# Side-chain changes in a minibinder against a helix-turn-helix protein

The starting design is a 94-residue helical minibinder that lays its first helix across a helix-turn-helix domain protein from Betaproteobacteria. All the structures and changes in binding described here come from computation, not experiment.

Target sequence: MKTVAIELATPGVSPTQTTPVVQALSALAHGARLAVFRTLVVAGTDGLTPGVMAELLDVAPNTLSHHLKTLMHADLVTQTRSGRHLVYRAQFDRMQSVLAYLTHNCCEGKPCELQP

Starting binder sequence: SAEELRQIVRVVEALFEASAEYLERKTEDPEKRRELRRARRRGERDLRRARRRAERAPGGGEVDEEAILRDLARALRHYQETMRRLGLEDRFSS

Predicted complex (target, then binder):
Amino acid sequence: MKTVAIELATPGVSPTQTTPVVQALSALAHGARLAVFRTLVVAGTDGLTPGVMAELLDVAPNTLSHHLKTLMHADLVTQTRSGRHLVYRAQFDRMQSVLAYLTHNCCEGKPCELQP
Amino acid sequence: SAEELRQIVRVVEALFEASAEYLERKTEDPEKRRELRRARRRGERDLRRARRRAERAPGGGEVDEEAILRDLARALRHYQETMRRLGLEDRFSS
Repeated sequence: MKTVAIELATPGVSPTQTTPVVQALSALAHGARLAVFRTLVVAGTDGLTPGVMAELLDVAPNTLSHHLKTLMHADLVTQTRSGRHLVYRAQFDRMQSVLAYLTHNCCEGKPCELQP
Repeated sequence: SAEELRQIVRVVEALFEASAEYLERKTEDPEKRRELRRARRRGERDLRRARRRAERAPGGGEVDEEAILRDLARALRHYQETMRRLGLEDRFSS
């Protein structure tokens, strides 16, 4: 994966041509979904339940469920069961990898050496 | 396309603001928090520049794209370097 990440950071390559990054950007390129994701980022590792998110965002539960499903398909959000509740969390590593790709600077000042 | 770049800038701005808000909340040392706020304001200036470039995107295409991406990279890099200097780099890796 390190070699693939280095090549994806190659100058001159459009960010929209890389499937995993394009999927993440597409999932976030919607005002309501971006708001949902932002709320989970701020919540951090504690995450949030759907009821709390729906109230914080003033969004219908069915609409929120659709947004969360889309974000999960892009690997930006995970869900886990805590007793009777589902808890959703932002995947910070995925977010960081998207941002690193867009900056084109993830490996040039680091030991991104000959590793498969 | 200019529309795509505007979307990318909007997403980066939102992620930057959310990350900065999270880190400021989780950082108890008042001096480190002050440094983070300063870095956040500096990054916001670069992001506003990127947004203005994307909104004015002339028909020129690729050259404007690089300038916009460079502004985004500068904002993120500076904030990341501030986090590293303050020993906060691993707050997002747990």

Along binder helix 1, Q7, V11 and A14 meet target A29, L28 and L34, respectively. Binder L15 rests against target F37, M95 and L99, and binder A18 against target R38 and V41. Farther along, the binder's E21, Y22 and R25 gather around target V42, with Y22 also reaching target G44 and F92. From helix 3, binder A73 and L76 lie against target T103 and L99.

Both chains have an F92, and the two touch, the binder's coming from its C-terminal loop. Substitutions always refer to the binder, and each mutant is built on and compared with the current lead, the best design up to that point.

## Helix 3 and the C-terminal loop

With L69F, the modelled interface improves. This helix 3 position only grazes target L102, whether it holds leucine or phenylalanine. The larger ring may fill the hydrophobic edge of the site more fully, but the contacts show no clear cause. F69 is carried forward.

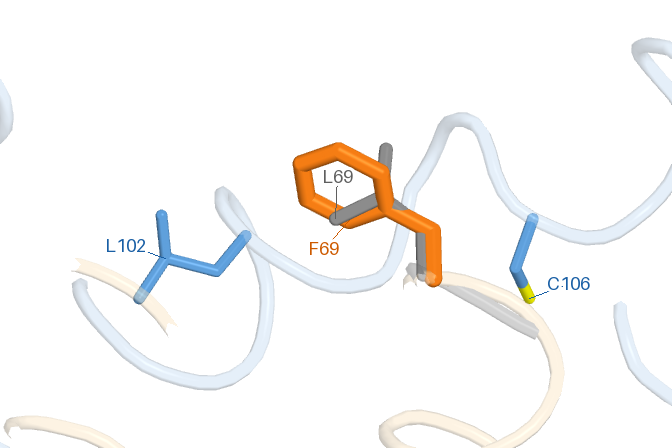
L69F beside target L102 and C106, with the old side chain in gray, the new one in orange and target residues in blue. Each close-up shows one of several predicted models, with close polar atoms joined by dashes; the text goes by what most predictions agree on, which may be fewer bonds.

F92V is a far poorer predicted binder. Valine in the loop still touches target F92, so the partner is unchanged. It is short and branches right next to the backbone, however, and probably covers much less of that aromatic ring. The current lead keeps its phenylalanine.

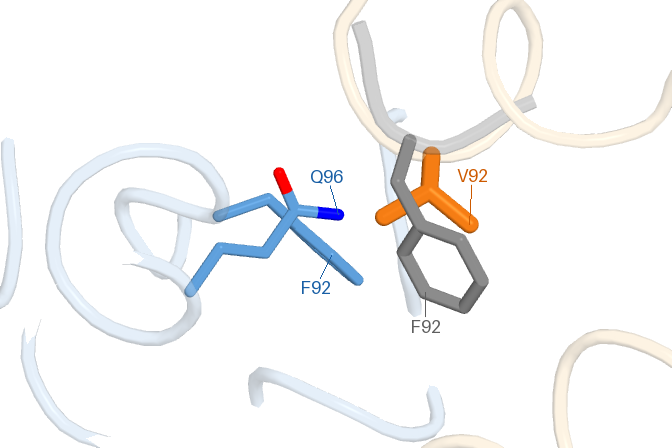
F92V shown with target F92 and Q96.

The predicted effect of R77Y/F92L is positive. On helix 3, arginine brushes target C106 and C107, while the tyrosine replacing it brushes target C112. In the loop, leucine maintains the contact with target F92, plausibly because it has the reach that valine lacks. This mutant cannot apportion the gain between its substitutions, and both enter the current lead.

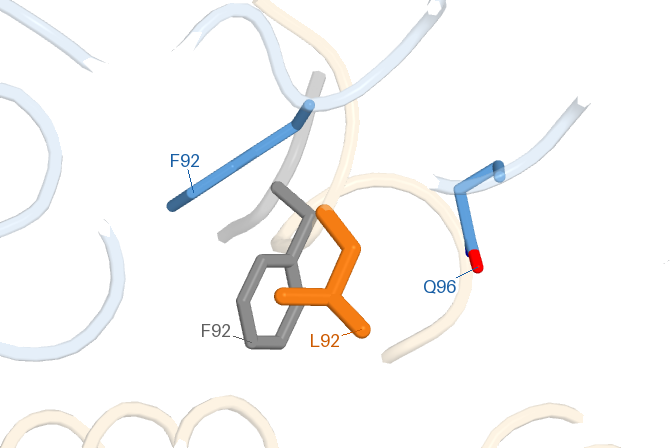
F92L shown with target F92 and Q96.

## Helices 1 and 3 around target M95 and Q96

S19M gives a better predicted binder. The serine on helix 1 lightly touches target V41 and M95, and methionine retains only the light touch on V41. Elsewhere, binder L92 now rests against target Q96. A nonpolar side chain may suit these surroundings or help the loop settle, though its own contacts do not explain the gain. M19 stays.

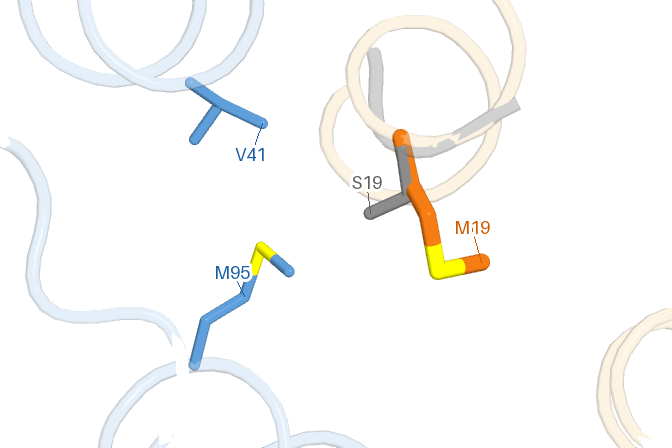
S19M with target V41 and M95.

Q80R/E81A leaves the modelled interface essentially unchanged. Neither helix 3 position has a lasting contact with the target before or after, which may be why the more positive charge matters so little. The backbone of binder L92 gains a hydrogen bond to target Q96 without evident benefit, and the pair is not adopted.

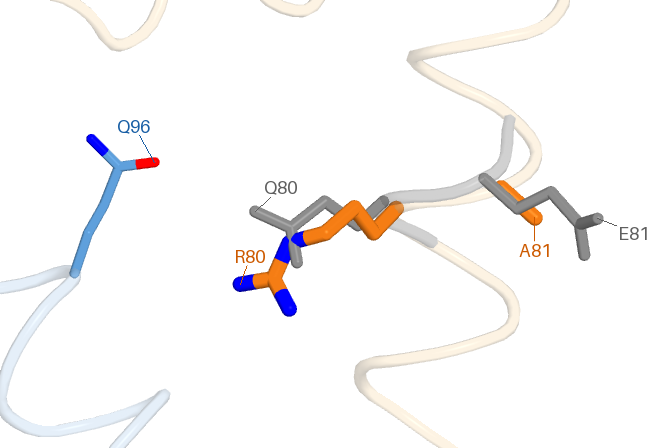
Q80R/E81A with target Q96.

## The hydrophobic face and the loop tip

The modelled interface improves with V11I/Y77G/S94N. On helix 1, valine touches only target L28, whereas the slightly longer isoleucine spans target L25, L28 and A29. Glycine at 77 gives up the contacts that tyrosine makes in the current lead with target E113 and Q115. At the binder's last position, serine has no regular partner, but asparagine lies against target F92 and hydrogen-bonds to the backbone of target A90 and F92.

Fuller hydrophobic packing and a fastened loop tip are both plausible reasons, although no single substitution can be credited. All three are carried forward.

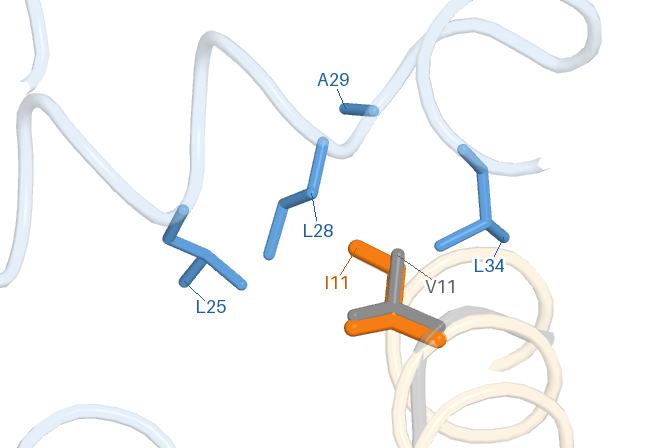
V11I among target L25, L28, A29 and L34.

L76W/S93Y is a poorer predicted binder. Tryptophan on helix 3 meets the same target residues as leucine, L99 and T103. In the loop, serine only skims target F92 and D93, while tyrosine presses against target D93 and Q96 and hydrogen-bonds to the latter. Binder V12 also gains target L102, but binder N94 loses its bond to the target F92 backbone. The added bulk may displace the loop tip, though either substitution could be responsible. Neither is kept.

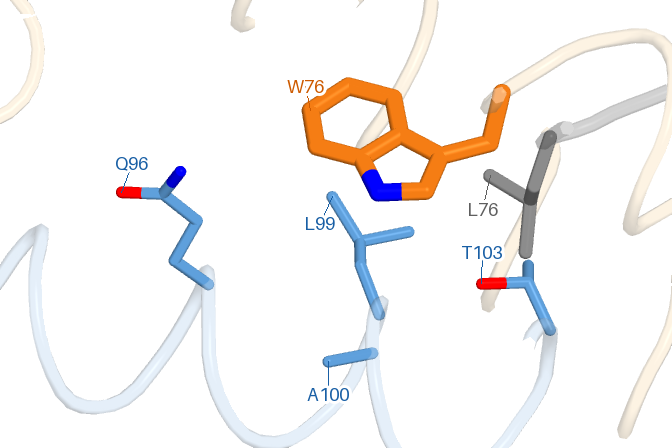
L76W with target Q96, L99, A100 and T103.

## Around target V42

For Y22R, the predicted effect is strongly negative. Arginine near the end of helix 1 keeps target V42 and G44 and adds a hydrogen bond to the backbone of target A43, but loses the tyrosine's contact with target F92.

The whole binder also sits differently. Its Q7 leaves target A29, its R25 leans onto target V42, and its N94 trades the bonds to target A90 and F92 for one to target T45. This suggests that the tyrosine ring helps position the binder in a way that a flexible, charged chain cannot. Y22 remains.

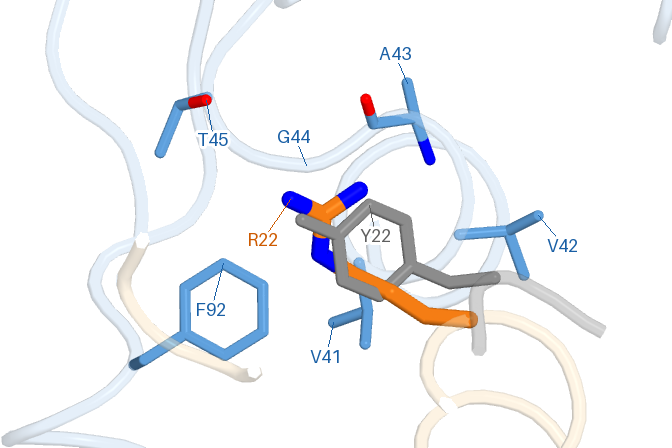
Y22R with target V41, V42, A43, G44, T45 and F92.

## Charged and polar positions at the rim

E81A alone has a neutral predicted effect. Neither glutamate nor alanine engages the target from this helix 3 position, so the charge appears dispensable. Binder L76 loses its contact with target T103 at no apparent cost. The current lead stands.

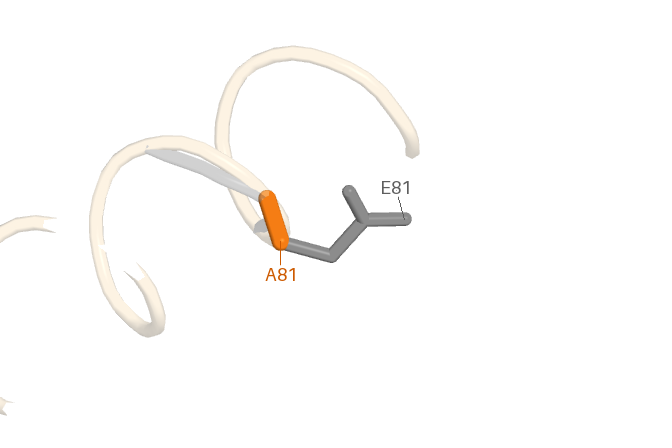
E81A, with no target residue near enough to be drawn.

R10H/A14E/D46H is about as good a predicted binder as the current lead. Histidine at 10 grazes target L34 just as arginine does, and position 46 on helix 2 stays out of the interface. Glutamate at 14 keeps the alanine's contact with target L34 and extends to target R38, forming a salt bridge. Binder L76 again lets go of target T103. The substitutions could be individually neutral or could cancel out, and none is retained.

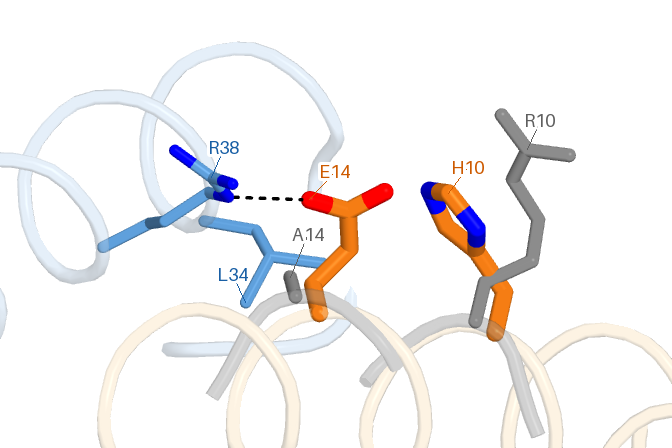
A14E and R10H beside target L34 and R38.

With A14E by itself, the modelled interface again holds level. The L34 contact and the salt bridge to target R38 both recur, while binder R70 picks up target C112 and binder L76 loses target T103. An exposed salt bridge often gains little, since both charges give up interactions with water, and that may apply here. The current lead keeps A14.

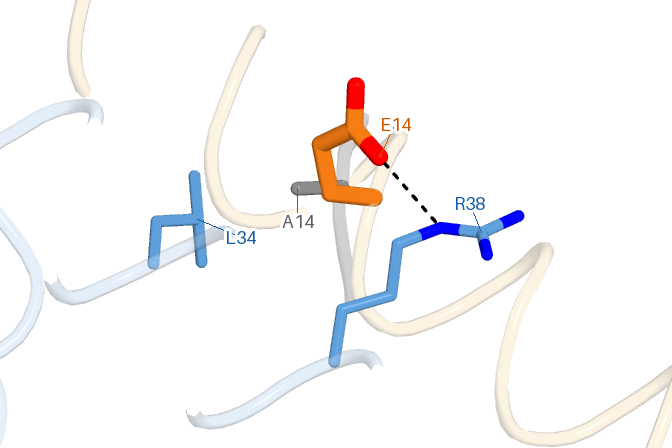
A14E beside target L34 and R38.

Q80R on its own makes no appreciable difference to predicted binding. Unlike the glutamine, arginine here reaches from helix 3 to hydrogen-bond with target Q96, as does the backbone of binder L92. Binder E4 gains target I6, and binder L76 loses target T103. These new bonds probably do little more than replace bonds to water, and the mutant is set aside.

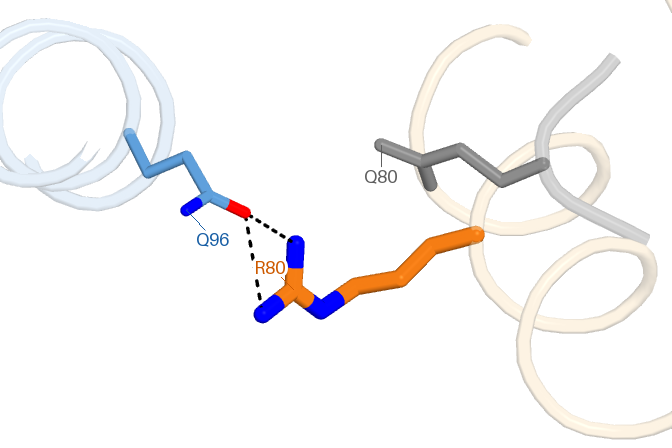
Q80R beside target Q96.

## The loop and helix 1 around target F92

The modelled interface deteriorates with L92F, which restores the starting residue. Phenylalanine touches target F92 and M95 where leucine touches target F92 and Q96, and binder N94 loses its bonds to the backbone of target A90 and F92. Taken with the valine result, this suggests a size window: leucine is long enough to reach, yet compact enough to leave the loop tip in place. L92 is retained.

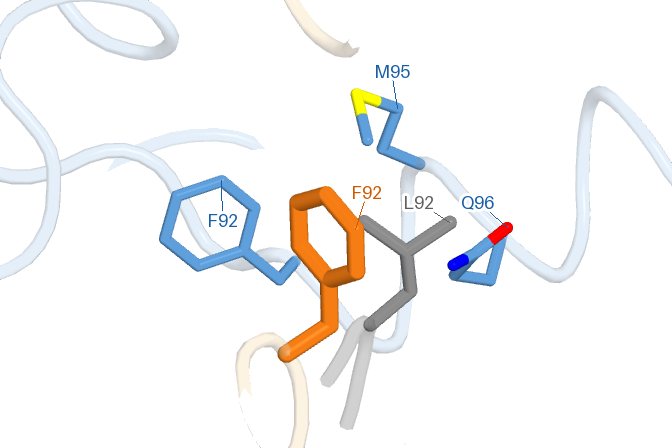
L92F with target F92, M95 and Q96.

S93Y alone also has a negative predicted effect. The tyrosine now merely brushes target Q96, replacing the serine's light contacts with target F92 and D93. Binder L76 loses target T103, and binder N94 loses its bond to the target F92 backbone, as it does in L76W/S93Y. Tyrosine thus does harm without the tryptophan, perhaps by disturbing its neighbour in the loop. The effect of L76W alone is unknown, and S93 stays.

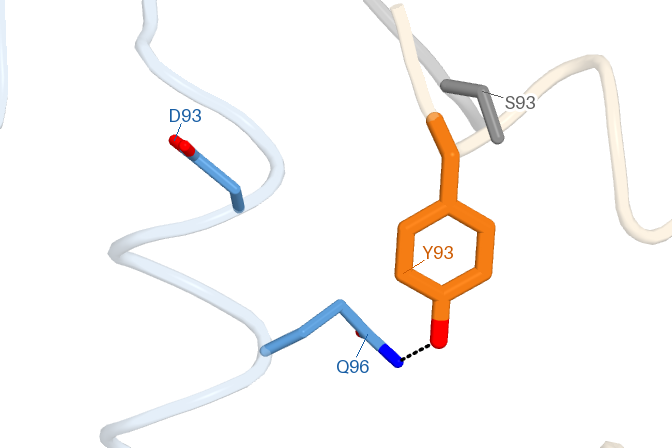
S93Y beside target D93 and Q96.

Y22S makes a poorer predicted binder. Serine still touches target V42 and hydrogen-bonds to the backbone of target V41, but it falls short of the tyrosine's other partners, target G44 and F92. Binder N94 again switches from target A90 and F92 to T45. Since a small neutral residue and a long charged one cause the same switch, the missing ring is the likely reason. The substitution is dropped.

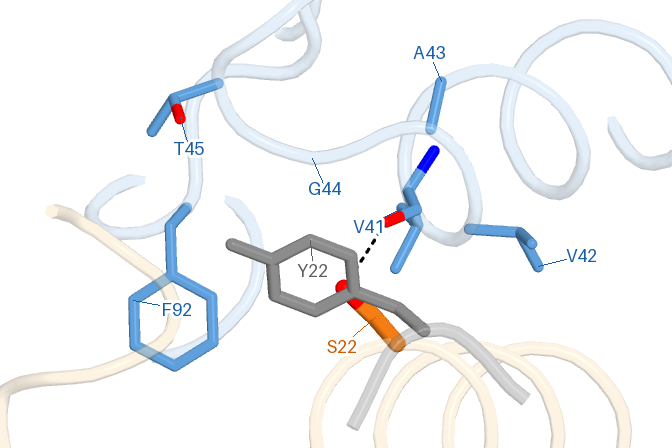
Y22S with target V41, V42, A43, G44, T45 and F92.

## Along helix 1

When A14E/Y22R is introduced, the modelled interface deteriorates. E14 forms its salt bridge with target R38, and R22 bonds to the target A43 backbone while losing target F92. Binder R25 no longer bonds to the backbone of target V42, and binder N94 once more leaves target A90 and F92 for T45. The decline is milder than for Y22R alone, so glutamate may cushion it, but it does not make up for the tyrosine. Neither substitution is carried forward.

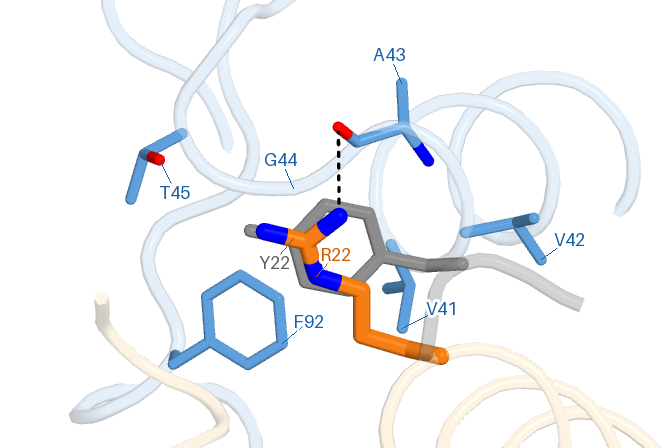
Y22R in the double mutant, with target V41, V42, A43, G44, T45 and F92.

I11T is a much poorer predicted binder. Isoleucine covers target L25, L28 and A29, whereas threonine keeps only L28 of these and picks up target L34. Threonine is shorter and brings a hydroxyl into a nonpolar patch, so the likely penalty combines lost packing with a poorly satisfied polar group. I11 remains.

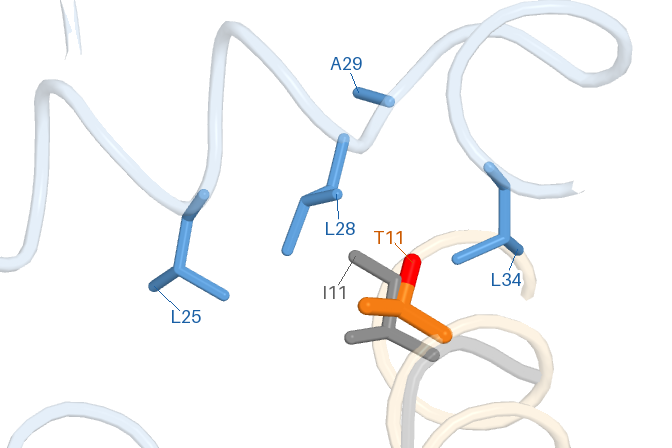
I11T among target L25, L28, A29 and L34.

## The complete interface

The best design overall is V11I/S19M/L69F/R77G/F92L/S94N relative to the start. It is a far better predicted binder than the starting design, and its interface is modelled with confidence. In this model, binder F69 lies against target L102 and C106, binder I8 and V12 meet target L102 and L99, and binder K26 forms a salt bridge with target D46.

Final binder sequence: SAEELRQIVRIVEALFEAMAEYLERKTEDPEKRRELRRARRRGERDLRRARRRAERAPGGGEVDEEAIFRDLARALGHYQETMRRLGLEDRLSN

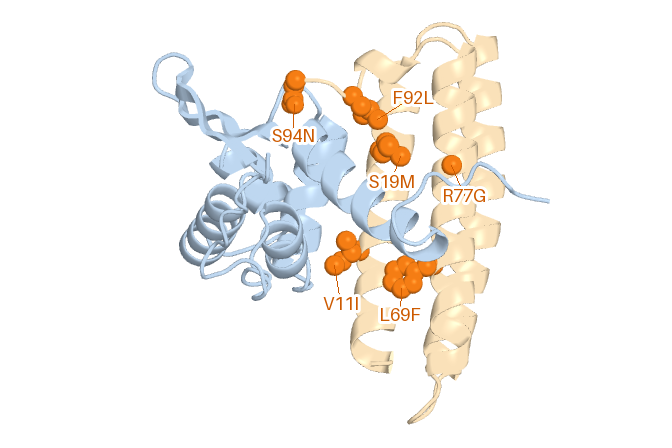
The whole final complex, with the target in pale blue, the binder in pale orange and side chains that differ from the start as orange spheres.

The predictions favor a continuous nonpolar face on binder helix 1. Position 11 calls for a hydrophobic side chain such as isoleucine against target L25, L28 and A29, and position 22 for a ring such as tyrosine's, bridging target V42, G44 and F92. Between them, L15 and A18 sit centrally but are never varied. Methionine is preferred to serine at 19, and on helix 3 phenylalanine is preferred to leucine at 69.

In the loop, the predictions favor leucine at 92 against target F92 and a small serine at 93. They also point to asparagine at 94, bonded to the backbone of target A90 and F92, although that substitution is never tested alone.

Extra salt bridges or hydrogen bonds from binder positions 14 and 80 bring no predicted gain, nor does removing the charge at 81. The choices to avoid are a polar residue at 11, loss of the ring at 22, a side chain as short as valine or as bulky as phenylalanine at 92, and tyrosine at 93.